The target is a DUF1934 domain-containing protein from Paenibacillus. Its binding site spans several strands and nearby loops, mixing acidic and polar side chains with hydrophobic ones.

Target sequence: MNHKQHVWIEFDSTQDNEKVSQQMAGEWYIKGKAFYITYEEQTEAGTIRHLLRYEPSELKVMRKGALESEQIYRMHERRQGYYDNRIVKLELQAYTHQLAIRDQYDQVVLGLPSKLPFSLIWEYDLFVGEQATGRFKLRLLLKEATK

Starting binder, a 126-residue nanobody: QVQLQESGGGLVQAGGSLRLSCAASERIDVSYSMGWFRQGPGKEREFAAAIRWVLEIKYYADSVKGRFTISRDNDKNTVYLQMNSLKPDDTAVYYCAARKYSDKGSVRDEDSYDYWGQGTQVTVSS

Folding the sequences together gives this model.
Amino acid sequence: MNHKQHVWIEFDSTQDNEKVSQQMAGEWYIKGKAFYITYEEQTEAGTIRHLLRYEPSELKVMRKGALESEQIYRMHERRQGYYDNRIVKLELQAYTHQLAIRDQYDQVVLGLPSKLPFSLIWEYDLFVGEQATGRFKLRLLLKEATK
Amino acid sequence: QVQLQESGGGLVQAGGSLRLSCAASERIDVSYSMGWFRQGPGKEREFAAAIRWVLEIKYYADSVKGRFTISRDNDKNTVYLQMNSLKPDDTAVYYCAARKYSDKGSVRDEDSYDYWGQGTQVTVSS
């Protein structure tokens, strides 16, 4: 039986050469051969609910609510996803340059992390058709929610 | 060649609101960002806000976060800057600009923008 664990998430990103940092509360749990992270983001258009599923060598990121999207990331693969922001619906592709889990000592975890804290890191190029339209580097640091 | 036309500037009391518009002469595709820059009296031009056209990723200068909102209308090829809680320090000529995605520079760097409007004056009186 896997329990959902309440976590504090530090989100850091470089989006098109711009750095963005956020902090939020979320949940982390292991189920089968994967772990899951859930959190909510408040935006001007409404709430976006995030669900990330990680297994070794594959990350799936799903968003629902004010923005709907789904994208798979696998090292050195161009994978198709979709994006729907209520105004446009696009088929996108992501080519992944980096996908890793790092433990509290900044060492790579080859399987699933056994304990907090850990970081999930991925970096990719985003395409519409054959045209590159962005470069993104993302890091989620998950920590125990204390007190 | 993309031509940009700003409108919506004017005189407003401190604490008030204005909405700037910038219409583009050609269809904006997924690779473009639209931005707003401003130049106050005796100051250098500075970044205010930018938006990725299709993906709607938004960027703000720290000085305007929480007060300004950038948005767009895809059908009208128009970007908007909603300016709330205006302060005298927001007095400036506001310029609309467009850049095509590139792996060099950033949306904050005015030198990365290929197309510019002529500007619209915003004056905030105390």

Every structure here is modelled, and every binding outcome is predicted from those models rather than measured. Numbering runs sequentially along each chain, and residues belong to the binder unless marked as the target's.

Initially, CDR2 uses Arg52 and Tyr59 to engage target Asp16, while Leu55 rests against target Tyr83. CDR3 reaches target Asn17 and Glu18, and CDR1 sits by target Thr133. Each candidate makes swaps in the best design so far, the parent.

Does Tyr101Met + Asp103Pro + Val107Ile compromise binding relative to the starting design?

Prediction: No, it's an improvement. In CDR3, Met101 keeps the tyrosine's contact with target Thr133 but leaves target Asp16 and Gly134. Pro103 settles against target Ala132 and Gly134, while Ile107 only grazes target Glu18, where valine packed. Ser102 gains a backbone-to-backbone hydrogen bond with target Thr133 as Val30 loses its bond there. The loop may fit the strand better, and all three swaps carry forward.

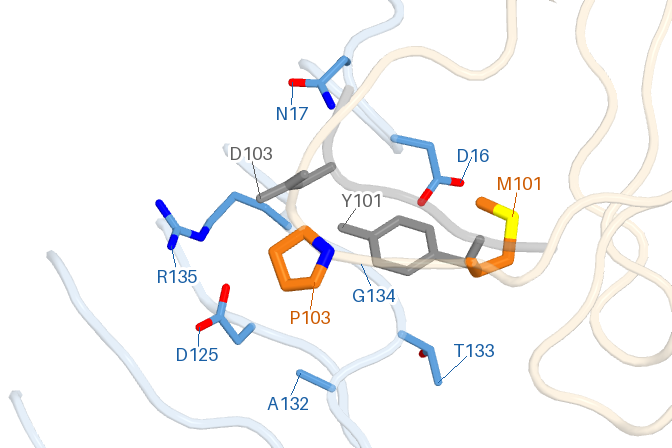
Tyr101Met and Asp103Pro near target Ala132, Thr133 and Gly134, with old side chains gray, new ones orange and target residues blue. These views use one predicted model apiece and draw its polar contacts as dashes; only those that persist from model to model count as bonds in the text.

Is binding to the target enhanced by Arg108Phe?

Prediction: No, it is greatly diminished. Arg108 in CDR3 forms a salt bridge with target Glu18, which an uncharged ring cannot replace. That loss probably explains why no reliable binding pose emerges.

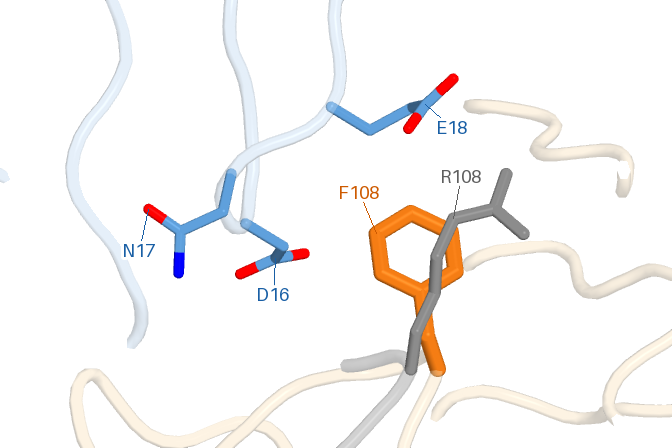
Arg108Phe beside target Asp16, Asn17 and Glu18.

Would Tyr59Phe strengthen the binder's grip?

Prediction: No, it weakens the grip sharply. Tyr59 lies across target Gln15, Asp16 and Glu18, hydrogen bonding to the aspartate. Removing just its hydroxyl leaves the binder's placement uncertain, suggesting that this bond is an anchor.

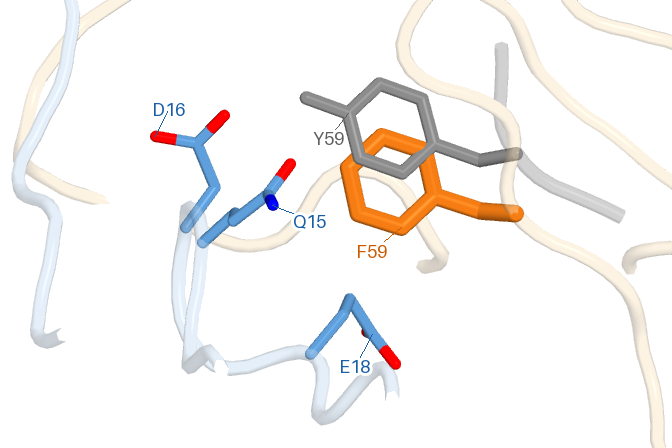
Tyr59Phe beside target Gln15, Asp16 and Glu18.

Does Val54Leu + Lys100Gly + Met101Phe compromise binding?

Prediction: Yes, severely. In the parent, Val54 brushes target Leu90, Lys100 skims target Gln131, and Met101 leans on target Thr133. Larger side chains might crowd the interface while glycine loosens CDR3, but the modelled complex is too uncertain to tell.

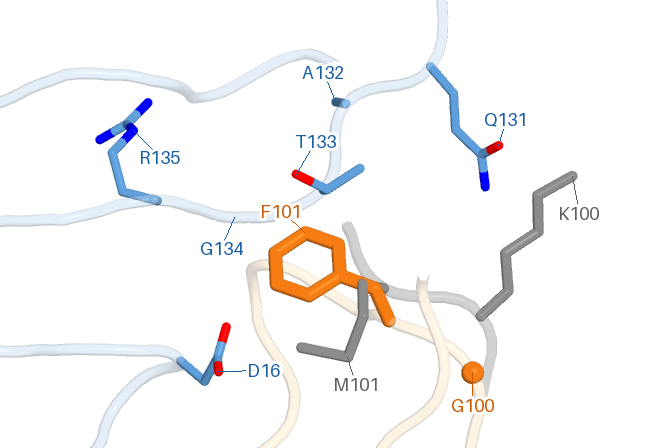
Met101Phe and Lys100Gly near target Asp16, Gln131 and Thr133.

Is binding enhanced by Ser31Gly + Ile107His + Arg108Lys?

Prediction: No, it is diminished. Lys108 preserves the salt bridge to target Glu18, and His107 packs where isoleucine made slight contact. However, Gly31 gives up serine's light touch on target Gln131 and Thr133, and Arg52 loses its salt bridge to target Asp16. That indirect loss may be the costly one.

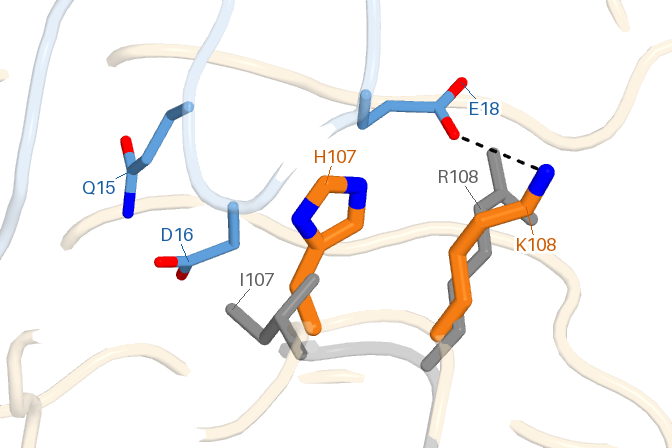
Ile107His and Arg108Lys near target Gln15, Asp16 and Glu18.

Would Arg52Asn + Ile57Phe + Ser102Leu tighten the hold on the target?

Prediction: No, the hold becomes much weaker. Arg52 pairs with target Asp16 and bonds to the backbone of target Thr133, a double role that short, neutral asparagine is unlikely to fill. Ile57 and Ser102 also contact the target, at Phe136 and Thr133 respectively, so any of the swaps could explain the lack of a dependable pose.

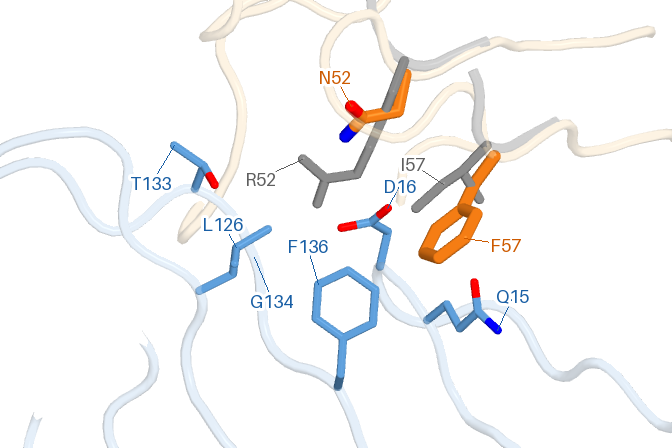
Arg52Asn and Ile57Phe laid onto the parent's pose, near target Asp16, Thr133 and Phe136.

Does Arg52Tyr compromise binding relative to the parent?

Prediction: Yes, by a wide margin. Replacing this arginine alone is enough to lose a convincing complex. Tyrosine can pack and hydrogen bond, but it has no positive charge for target Asp16, and its rigid ring may fit poorly.

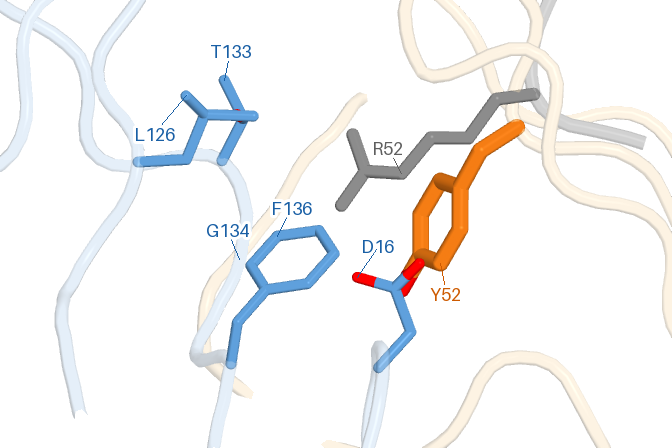
Arg52Tyr laid onto the parent's pose, near target Asp16, Thr133 and Phe136.

Is binding enhanced by Lys100Tyr?

Prediction: No, it falls steeply. Lys100 has only a glancing contact with target Gln131, so contacts hardly explain why the candidate finds no clear placement. Lysine's charge or its influence on the shape of CDR3 may matter.

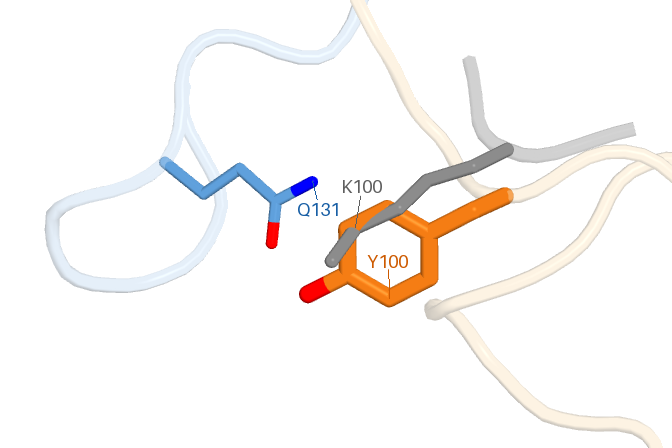
Lys100Tyr laid onto the parent's pose, beside target Gln131.

Would Ile57Asn strengthen how the binder grips the target?

Prediction: Yes, it strengthens binding. This CDR2 position trades hydrophobic contact with target Phe136 for a hydrogen bond to target Gln15. Val54 also gains a backbone hydrogen bond to target Tyr83, although Arg52 and Met101 lose some packing. The small amide seems to help the loop settle, and this candidate becomes the parent.

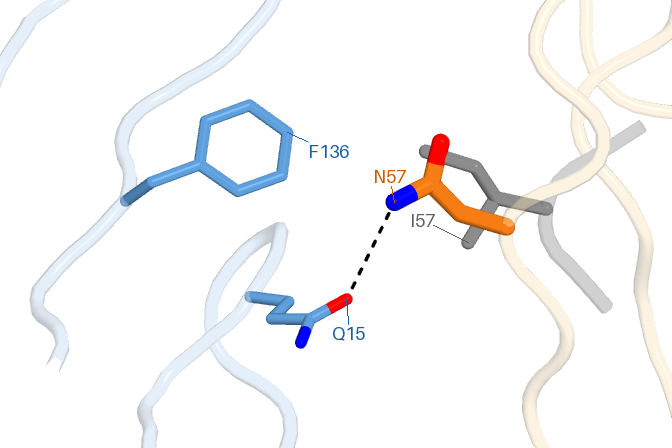
Ile57Asn beside target Gln15 and Phe136.

Does Ile28Leu + Lys58Thr + Asp114Ala compromise binding?

Prediction: Yes, it does. None of these positions, one in each CDR, holds a steady target contact in either parent or candidate. Pro103 loses a backbone hydrogen bond to target Asn17, hinting at an indirect effect on loop shape.

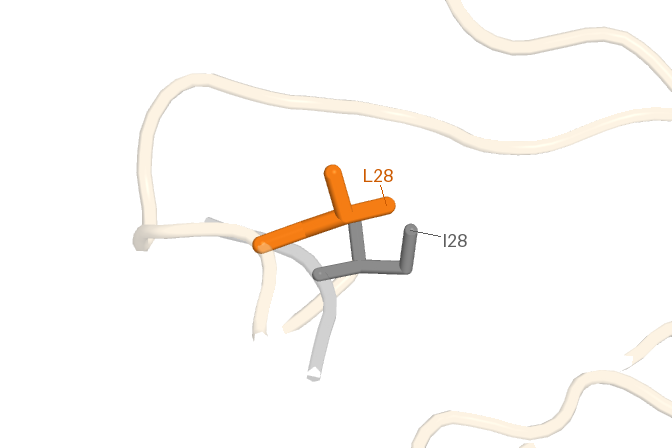
Ile28Leu, with no target residue close enough to draw.

Is binding enhanced by Leu55Tyr + Ile107Tyr + Arg108Glu?

Prediction: No, it is much diminished, and no trustworthy pose remains. Glu108 puts a negative charge where arginine paired with target Glu18, making repulsion plausible. The tyrosines may also be too bulky where Leu55 met target Tyr83 and Ile107 met target Glu18.

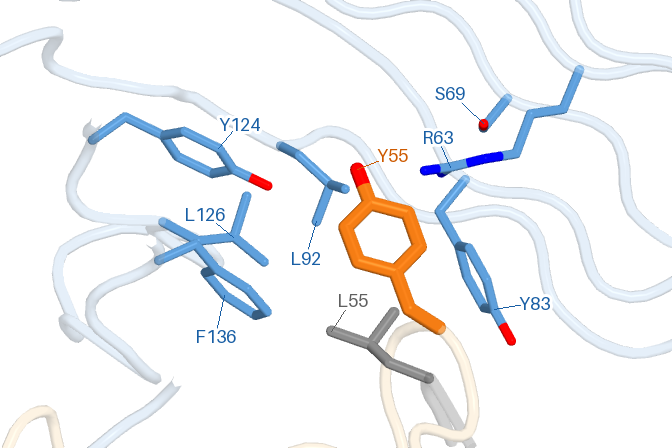
Leu55Tyr among target Tyr83, Leu92, Leu126 and Phe136.

Would Ile28Leu + Trp53Arg + Glu56Gly strengthen the grip?

Prediction: Yes, greatly. Glu56 only brushed target Tyr83, and none of the new residues touches the target consistently. The gains appear nearby: Ser31 hydrogen bonds to target Thr133, and the Val54 backbone to target Asn85. Glycine may let CDR2 turn more comfortably, and a more positive binder may suit the site's acidic residues, but no swap can be credited individually. All three carry forward.

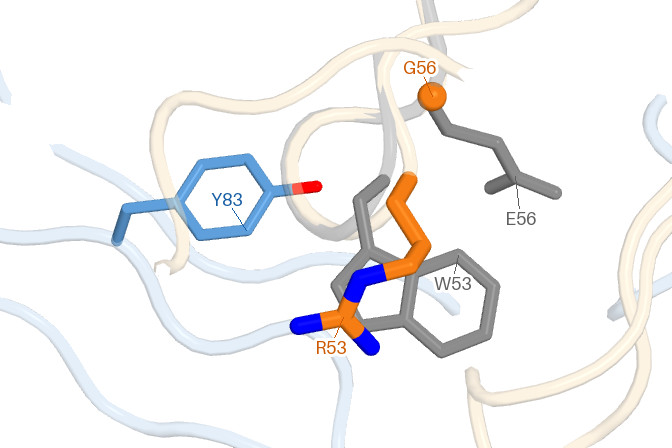
Glu56Gly and Trp53Arg with target Tyr83.

Does Arg52Lys + Leu55Val + Pro103Asn compromise binding?

Prediction: Yes, heavily, leaving the pose unresolved. Lysine keeps the charge but probably cannot reproduce arginine's network with target Asp16 and Thr133. Valine also shortens the side chain facing target Tyr83, and asparagine replaces the proline ring seated on target Asp125, Ala132 and Gly134.

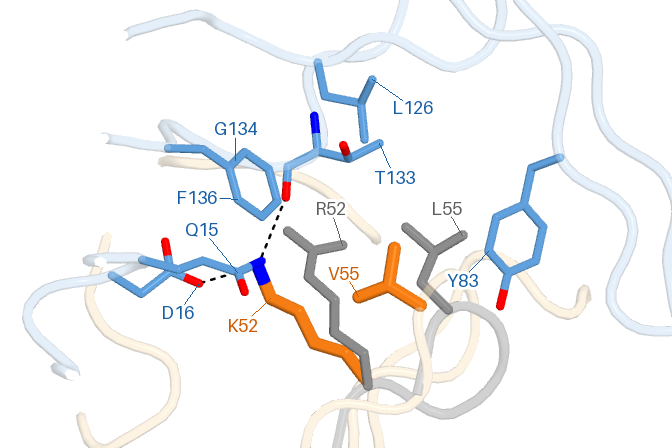
Arg52Lys and Leu55Val near target Asp16, Tyr83 and Thr133.

Is binding enhanced by Asn57Ile + Met101Tyr + Asp114Ala?

Prediction: No, it drops sharply. Ile57 regains contact with target Phe136 but forfeits the hydrogen bond to target Gln15. Where Met101 rested on target Asp16, Tyr101 lies along target Ala132 to Gly134 and bonds to the backbone of target Arg135. The binder shifts, and Arg52 loses its salt bridge, which may outweigh the new contacts.

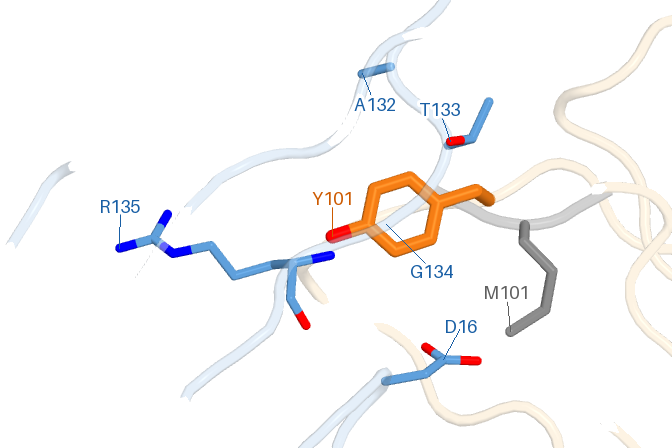
Met101Tyr near target Asp16, Thr133 and Arg135.

Would Met101Tyr alone strengthen the grip?

Prediction: No, it weakens it greatly. Tyrosine keeps methionine's contact with target Asp16 and again adds contacts from target Ala132 to Arg135. Yet the binder shifts: Ser31 and Arg52 lose hydrogen bonds to target Thr133, and Val54 loses its bond to target Asn85. The ring appears to win local contacts at the expense of the wider fit.

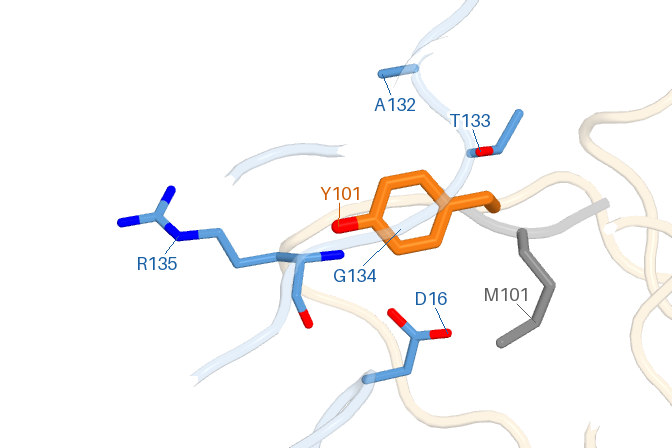
Met101Tyr with target Asp16 and Ala132 through Arg135.

Does Leu55Phe + Lys100His + Ser102His compromise binding?

Prediction: Yes, severely, with no credible docking arrangement. In the parent, Leu55 nestles against target Tyr83, Lys100 hydrogen bonds to target Gln131, and Ser102 pairs its backbone with that of target Thr133. Three new rings may disturb these close fits, though their effects cannot be separated.

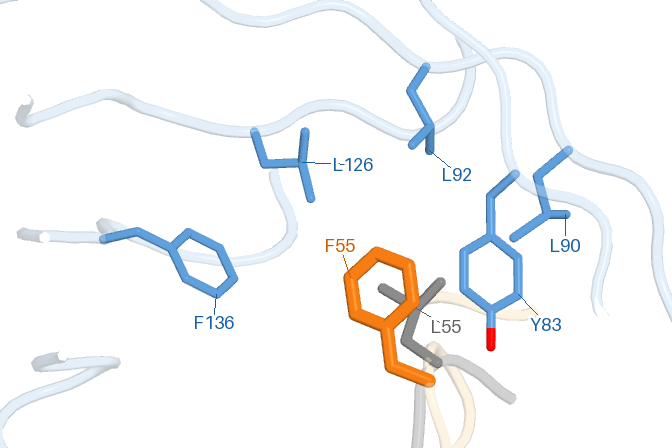
Leu55Phe among target Tyr83, Leu90, Leu92, Leu126 and Phe136.

The best design overall carries Ile28Leu + Trp53Arg + Glu56Gly + Ile57Asn + Tyr101Met + Asp103Pro + Val107Ile, and is predicted to bind far better than the start.

Final sequence: QVQLQESGGGLVQAGGSLRLSCAASERLDVSYSMGWFRQGPGKEREFAAAIRRVLGNKYYADSVKGRFTISRDNDKNTVYLQMNSLKPDDTAVYYCAARKMSPKGSIRDEDSYDYWGQGTQVTVSS

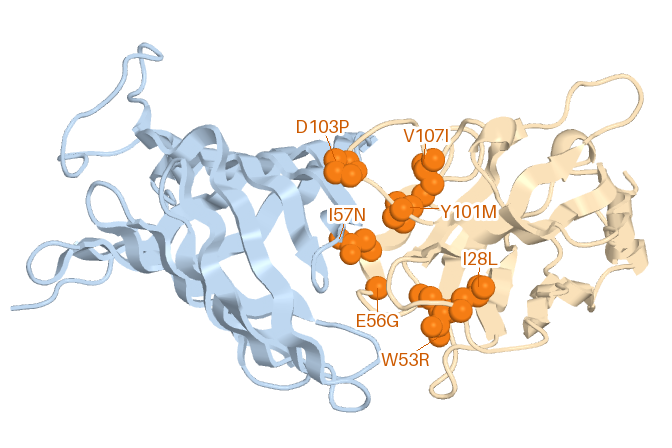
The final complex, with the target pale blue, the binder pale orange and side chains that differ from the start as orange spheres.

Against this target, the predictions favor precise polar anchors: Arg52 and the Tyr59 hydroxyl for target Asp16, Arg108 for target Glu18, and a small amide at 57 for target Gln15. They also favor keeping Lys100 by target Gln131 and choosing flexible methionine over tyrosine at 101. Single swaps support each of these choices.

Less direct evidence, from combined swaps, supports modest hydrophobic side chains at 54 and 55 near target Val88 and Tyr83, with Ser102 and Pro103 along the target strand around Thr133. Leu28, Arg53 and Gly56 are best kept as a set. The predictions argue against removing the anchoring charges, placing an acid opposite target Glu18, or adding aromatic bulk at 100 or 101, even when it makes more local contacts.